# Tuning an antibody Fv against a Paenibacillus HPr domain-containing protein

The starting design is an antibody Fv that sits across a helix and neighbouring strands of an HPr domain-containing protein from Paenibacillus. Every structure and binding outcome here is computed rather than measured.

Target: MRVHDITLTRDFSSDDLKSISIKAGRYLSEIILLKPDAVIDAKSLLGMMLYPLKKGFVITIRTKGKDEEEALDFMCEIMDSRQSGDVVLKAGGMV

Starting design: VH: QVQLVQSGAEVKKPGSSVKVSCKASGGTSSNFVTHWVRQAPGQGLEWMGIIIANQDFTYYNQRFKGRVTITADESTSTAYMELSSLRSEDTAVYYCARNIGKGGVSEILKVWGQGTLVTVSS VL: DIVMTQTPLSLSVTPGQPASISCRSSQSLERFDGTYRLHWYLQKPGQSPQLLIYEASNRASGVPDRFSGSGSGTDFTLKISRVEAEDVGVYYCMQTVDDHYTFGQGTKLEIK

A model of the two together, with the target as the first chain:
């Protein structure tokens, strides 16, 4: 199991959340986002949309499974606004 | 305290469409998540879909693929469900439902409208 | 789709006696945080459904403590310790663990 805390530096649009959930679904590992009022399955489109991710939120990313390190690296890069969005675009080559 | 008031009963012919309204009243938080559920006469409950109005997001039960459209008007606190290409088996009471308050389990259906009977007959 | 199976489909209970309703799912309803995304609703005659229990065991606000929920994995139970006349109606379990919410077929509770 891998765990990493981040502070969101931007709001995530509905298109961003859809892309994240689809790409998260390509990993074998469980991918969980924890915030004070919700536990979000990053692979669930409804989960991502029902519990929006706002600028300034502190969230915990948890990954568990065969590819948990790759899944954590992906989530950290896509959730950190200072990192390249190109990781999101190339996630289709990871599985 | 929050109430969901739905439009009145409708009688429709096969092949037509119906649009049911669901207005929230009684002062509420900014949560605009609305679910739609139907119940055929003497039968159980069937989840139809959801709208998250402040994110312009809808998601539908695949069983209704291409026939259901859920919309919302935030200025009037009203959600709408339109079901097209009506068949006799679409005869049912249609409910809107929502969770109240911030956070928690948004997928629970705490507040329900009174229901709208839609009868599809030739 | 996750299939939700309720047993019994109908039961008659003498007032003051306990009642038990089973809900079984075709897949685990456990979330990664250990909570169960299984909810119970009561539809009284001529009324809209009302929430009784959320996340398997939490009573909704205003629900009497004679109602309790339990279970794990794929097997869940709603119990009424002492049935009252106002408990008459149809009880539904509902799962929200995946993106395609489904209900059980319902259990009709009647007073004998």

HC and LC mark the binder's heavy and light chains, each numbered sequentially rather than by an antibody scheme.

HC Val33, Ile52, Phe57 and Tyr59 cover a hydrophobic helical patch made of target Leu45, Leu46, Met49 and Leu50, while the third HC loop reaches target Tyr51. The third LC loop lies by target Ser44 and Leu46, and the first rests on the strands around target Ile32 and Val39. This design is our reference until a better one replaces it.

## 1. HC glutamate 107 to tyrosine, LC tyrosine 101 to threonine

HC Glu107 hydrogen-bonds to target Tyr51, and LC Tyr101 rests against target Leu46. For this pair, predicted binding is lower than for the reference. No reliable pose emerges, so contacts cannot explain the loss.

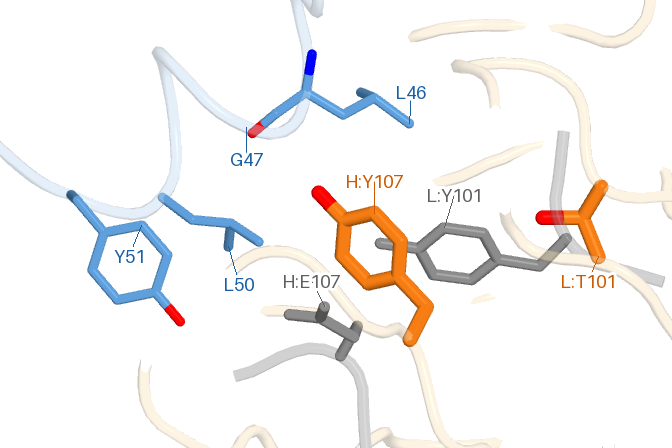
HC glutamate 107 to tyrosine and LC tyrosine 101 to threonine, with old side chains gray, new ones orange, and target Leu46, Leu50 and Tyr51 blue. Here and below, any dashes link polar atoms that lie close in one sampled model; a bond that most other predictions lack is treated as absent in the text.

## 2. HC serine 106 to tyrosine, LC phenylalanine 32 to alanine

HC Ser106 touches target Leu50 and bonds through its backbone to target Tyr51; LC Phe32 covers target Glu30, Ile32 and Asp41. The pair is predicted to roughly preserve affinity, and the reference stays. The tyrosine keeps only target Leu50 and the alanine only target Ile32, so the lost contacts may be dispensable or compensated.

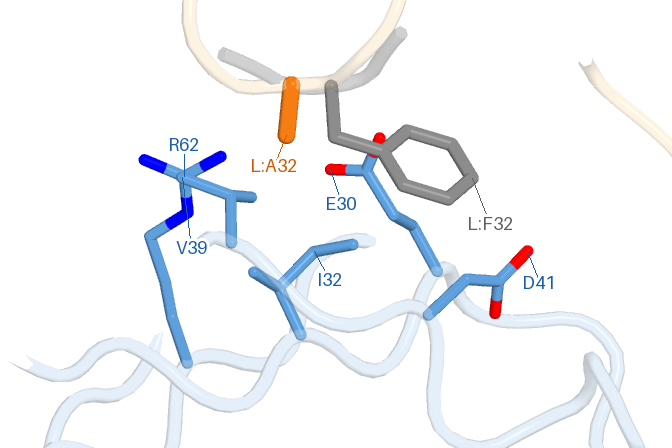
LC phenylalanine 32 to alanine, beside target Glu30, Ile32 and Asp41.

## 3. HC isoleucine 50 to tyrosine, HC glycine 104 to tyrosine

HC Ile50 grazes target Leu46 and Leu50, and the HC Gly104 backbone bonds to target Tyr51. Applied to the reference, these substitutions disfavor modelled binding. The pose is uncertain; crowding by either new ring is one possible cause.

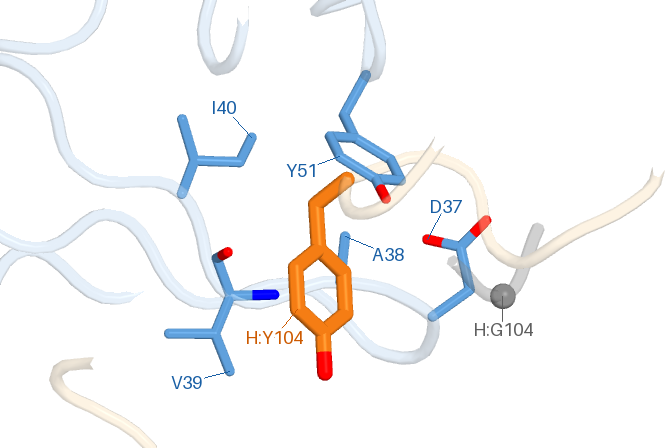
HC glycine 104 to tyrosine, laid onto the reference pose near target Asp37, Val39 and Tyr51.

## 4. LC aspartate 99 to threonine

LC Asp99 hydrogen-bonds to target Ser44 and the target Leu45 backbone, and leans on target Leu46. With threonine, predicted binding is far lower, and the complex cannot be placed confidently. A carboxylate suits the exposed backbone amides at the start of a helix, and neutral threonine probably cannot supply that cap.

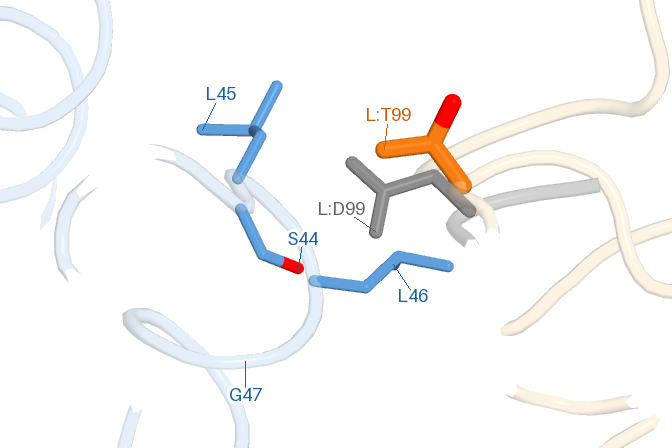
LC aspartate 99 to threonine, beside target Ser44, Leu45 and Leu46.

## 5. HC glutamine 55 to methionine

HC Gln55 lies against target Met49 and hydrogen-bonds to its backbone. Methionine is predicted to enhance affinity, and this design becomes the reference. HC Met55 nestles among target Ser14, Met49 and Pro52, with its own backbone bonding to that serine. A flexible nonpolar side chain seems to suit this largely hydrophobic edge well enough to outweigh the lost bond.

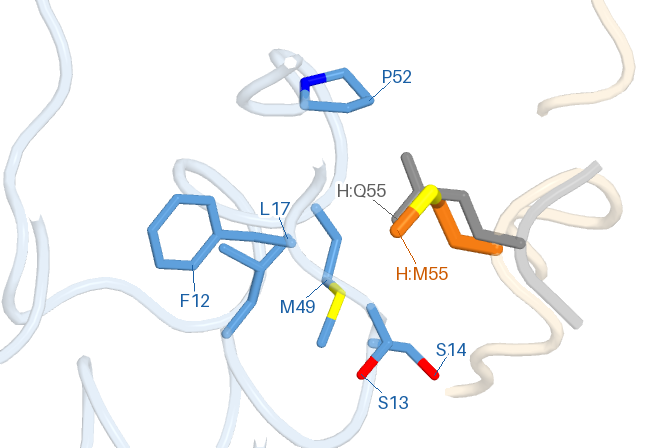
HC glutamine 55 to methionine, among target Ser14, Met49 and Pro52.

## 6. LC aspartate 99 to asparagine, LC histidine 100 to asparagine

LC Asp99 now bonds to target Ser44 and the backbones of both target Leu45 and Leu46; LC His100 makes no consistent contact. Together the substitutions disfavor computed binding. LC Asn99 keeps the serine bond but loses the backbone bonds, and HC Phe57 and Tyr59 leave target Leu46. The missing charge is the likelier cause, though the pair is not separated.

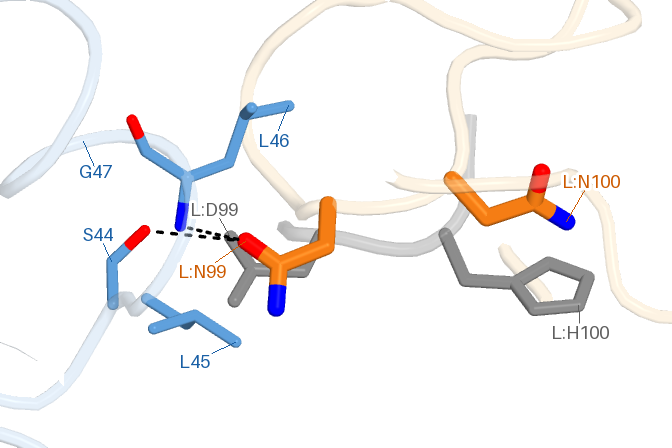
LC aspartate 99 to asparagine and histidine 100 to asparagine, near target Ser44, Leu45 and Leu46.

## 7. HC tyrosine 59 to phenylalanine, HC glycine 104 to valine

HC Tyr59 covers target Leu45 and Leu46, while HC Gly104 now only brushes target Tyr51. Predicted binding is about steady, and the reference stands. Both new residues keep those contacts, suggesting that the tyrosine hydroxyl adds little.

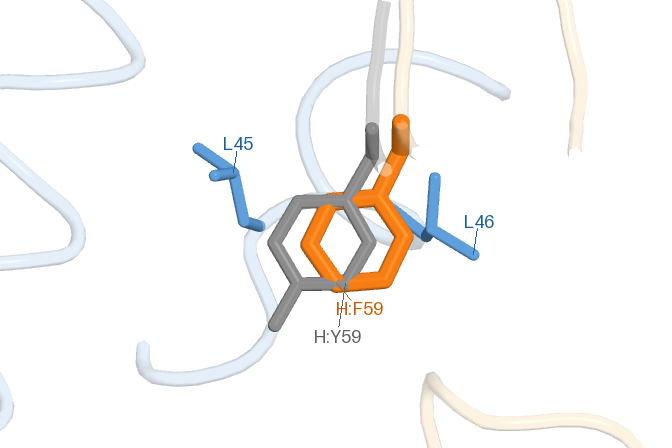
HC tyrosine 59 to phenylalanine, against target Leu45 and Leu46.

## 8. HC phenylalanine 57 to methionine, LC tyrosine 101 to arginine

HC Phe57 meets target Lys18, Leu46 and Met49, and LC Tyr101 shares that leucine. The pair is predicted to reduce affinity sharply. HC Met57 touches target Leu45 and Met49, LC Arg101 merely skims target Leu46 and Leu50, and HC Ser106 gains a bond to target Tyr51. Stripping both rings from target Leu46 and putting a charge nearby probably costs much more than that bond returns.

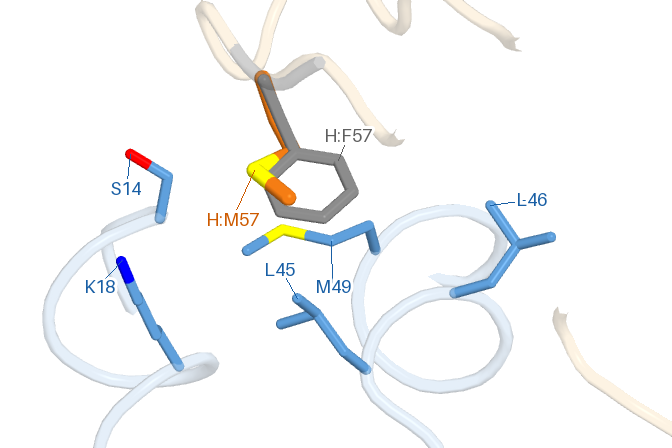
HC phenylalanine 57 to methionine, near target Lys18, Leu45, Leu46 and Met49.

## 9. LC arginine 31 to phenylalanine, LC tyrosine 36 to asparagine

LC Arg31 hardly reaches target Val39 in this reference, and LC Tyr36 has no lasting contact. These substitutions strongly favor predicted binding, and both enter the new reference. LC Phe31 lies on target Val39 and Asp41, while LC Asn36 finds no regular partner. The ring plausibly covers the strand better than arginine does, but an indirect contribution from the asparagine cannot be excluded.

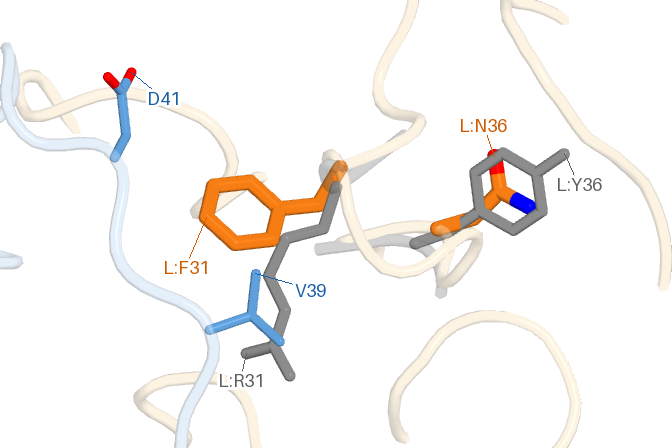
LC arginine 31 to phenylalanine and tyrosine 36 to asparagine, with target Val39 and Asp41.

## 10. LC aspartate 99 to serine

LC Asp99 still bonds to target Ser44 and the adjoining helix backbone. For serine, computed binding is much lower. The bond to target Ser44 survives but the backbone bonds go, and target Leu46 exchanges HC Tyr59 for HC Ile50. A short hydroxyl apparently cannot replace the carboxylate cap.

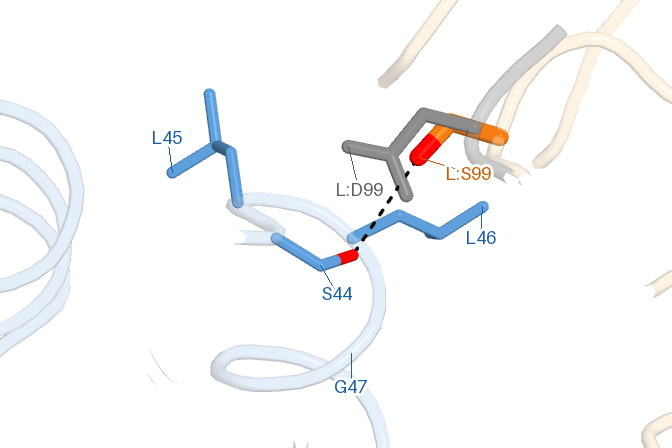
LC aspartate 99 to serine, beside target Ser44, Leu45 and Leu46.

## 11. LC phenylalanine 32 to asparagine, LC tyrosine 101 to glycine

LC Phe32 spans target Glu30, Ile32 and Asp41, and LC Tyr101 flanks target Leu46. The pair is expected to reduce affinity greatly. The asparagine retains only target Ile32, and the glycine has no stable contact. Among other shifts, HC Met55 loses its bond to target Ser14 and HC Tyr59 leaves target Leu46. Since design 2 tolerates losing the LC Phe32 ring, suspicion falls on the glycine, without proof.

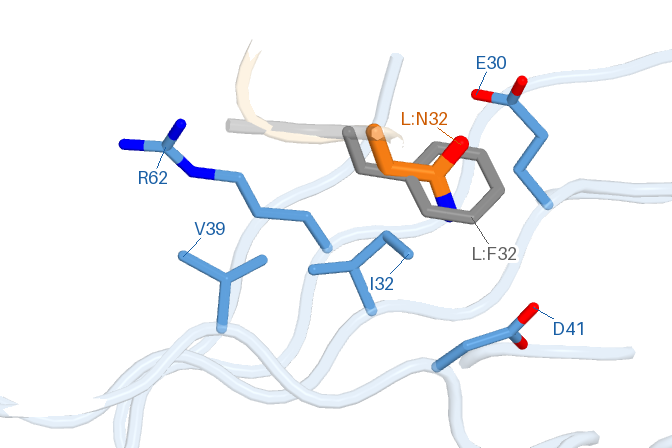
LC phenylalanine 32 to asparagine, beside target Glu30, Ile32 and Asp41.

## 12. LC aspartate 99 to histidine

LC Asp99 holds target Ser44 and the backbones of target Leu45 and Leu46. Histidine strongly disfavors modelled binding. It touches target Leu46 but makes none of those hydrogen bonds, and HC Tyr59 again loses that leucine. A new bond from the LC Phe32 backbone to target Arg62 seems poor compensation for the cap.

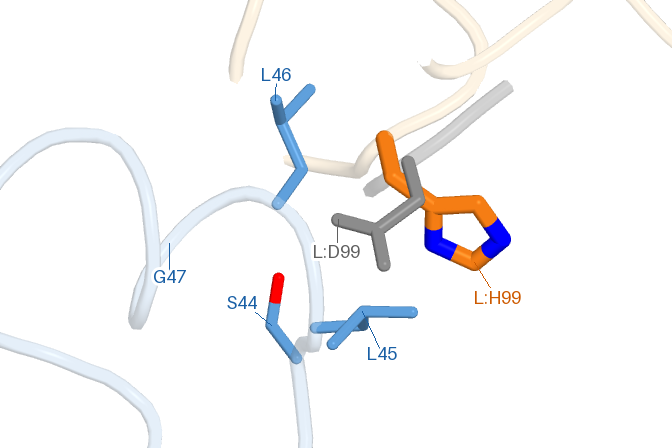
LC aspartate 99 to histidine, beside target Ser44, Leu45 and Leu46.

## 13. HC glutamate 107 to proline

HC Glu107 now rests on target Leu50. With proline, predicted binding is essentially steady, and the reference is kept. Proline only grazes target Tyr51, so the glutamate's charge and packing appear nonessential.

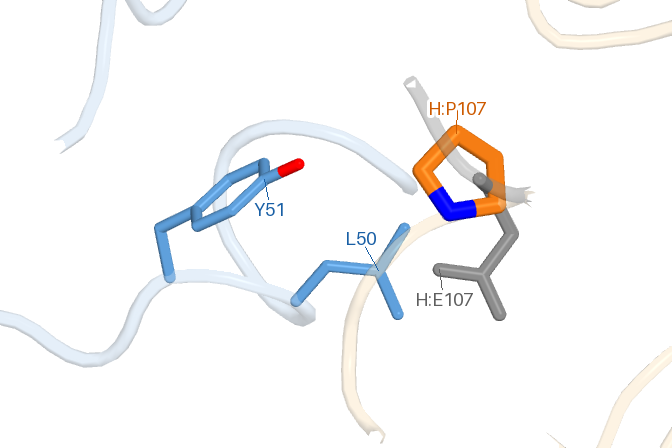
HC glutamate 107 to proline, near target Leu50 and Tyr51.

## 14. HC phenylalanine 57 to tyrosine, LC tyrosine 101 to tryptophan

Both original rings contact target Leu46, and HC Phe57 also meets target Met49. The substitutions are predicted to reduce affinity severely. The new rings keep the same partners, while HC Ile50 replaces HC Tyr59 against target Leu46. Extra bulk may disturb the fit, but the contacts do not clearly explain so large a loss.

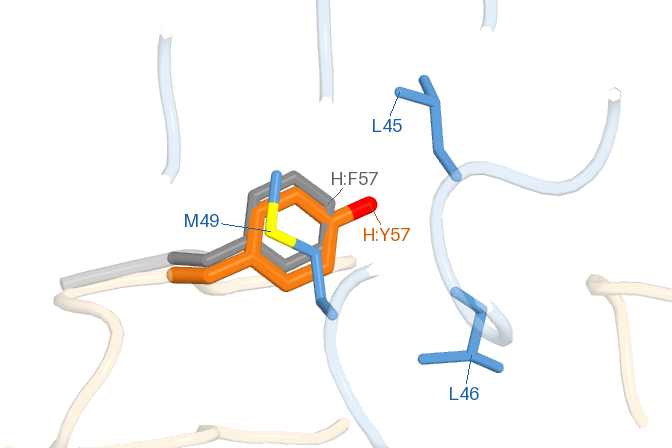
HC phenylalanine 57 to tyrosine, against target Leu45, Leu46 and Met49.

## 15. HC glycine 103 to aspartate

HC Gly103 lightly brushes target Asp37 and Tyr51. Aspartate is roughly binding-neutral in the prediction, so the reference stays. It makes no persistent contact and probably faces solvent, while the HC Ser106 backbone gains a bond to target Tyr51.

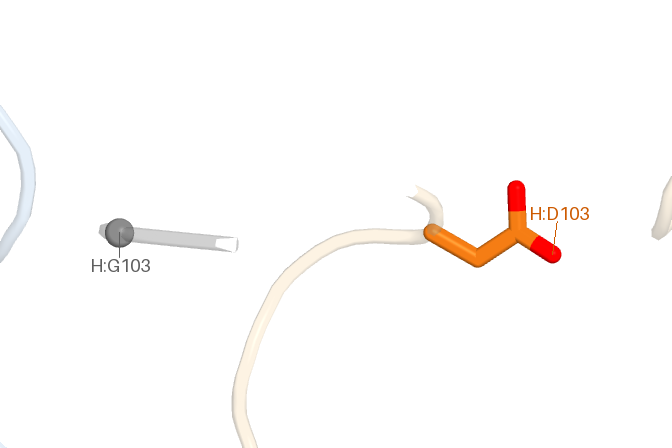
HC glycine 103 to aspartate, with the old binder laid onto the new pose.

## The final design and what the target wants

Design 9 is the best overall, with far better predicted binding than the start and a confidently modelled interface. It carries HC glutamine 55 to methionine, LC arginine 31 to phenylalanine and LC tyrosine 36 to asparagine.

Final design: VH: QVQLVQSGAEVKKPGSSVKVSCKASGGTSSNFVTHWVRQAPGQGLEWMGIIIANMDFTYYNQRFKGRVTITADESTSTAYMELSSLRSEDTAVYYCARNIGKGGVSEILKVWGQGTLVTVSS VL: DIVMTQTPLSLSVTPGQPASISCRSSQSLEFFDGTNRLHWYLQKPGQSPQLLIYEASNRASGVPDRFSGSGSGTDFTLKISRVEAEDVGVYYCMQTVDDHYTFGQGTKLEIK

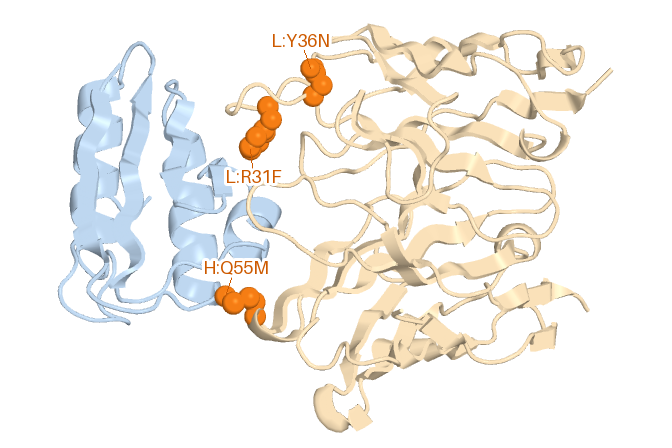
The final complex, with the target pale blue, the binder pale orange and the substituted side chains as orange spheres.

Most clearly, the predictions favor aspartate at LC 99, where it appears to cap the helix following target Ser44. Threonine, serine and histidine each fare much worse, and the design containing asparagine also falls behind.

Over target Leu45, Leu46, Met49 and Leu50, they favor close hydrophobic cover, with methionine at HC 55 and rings at HC 57, HC 59 and LC 101. HC Val33 and Ile52 complete that surface but are untested. On the strand bearing target Val39 and Asp41, they favor LC Phe31, introduced together with LC Asn36.

The third HC loop looks more forgiving, accepting several substitutions without predicted gain. Beyond protecting LC Asp99, the predictions argue against disturbing HC Phe57 and LC Tyr101 around target Leu46. These are only ever changed in paired substitutions, but every such design loses ground, even when the replacements are aromatic.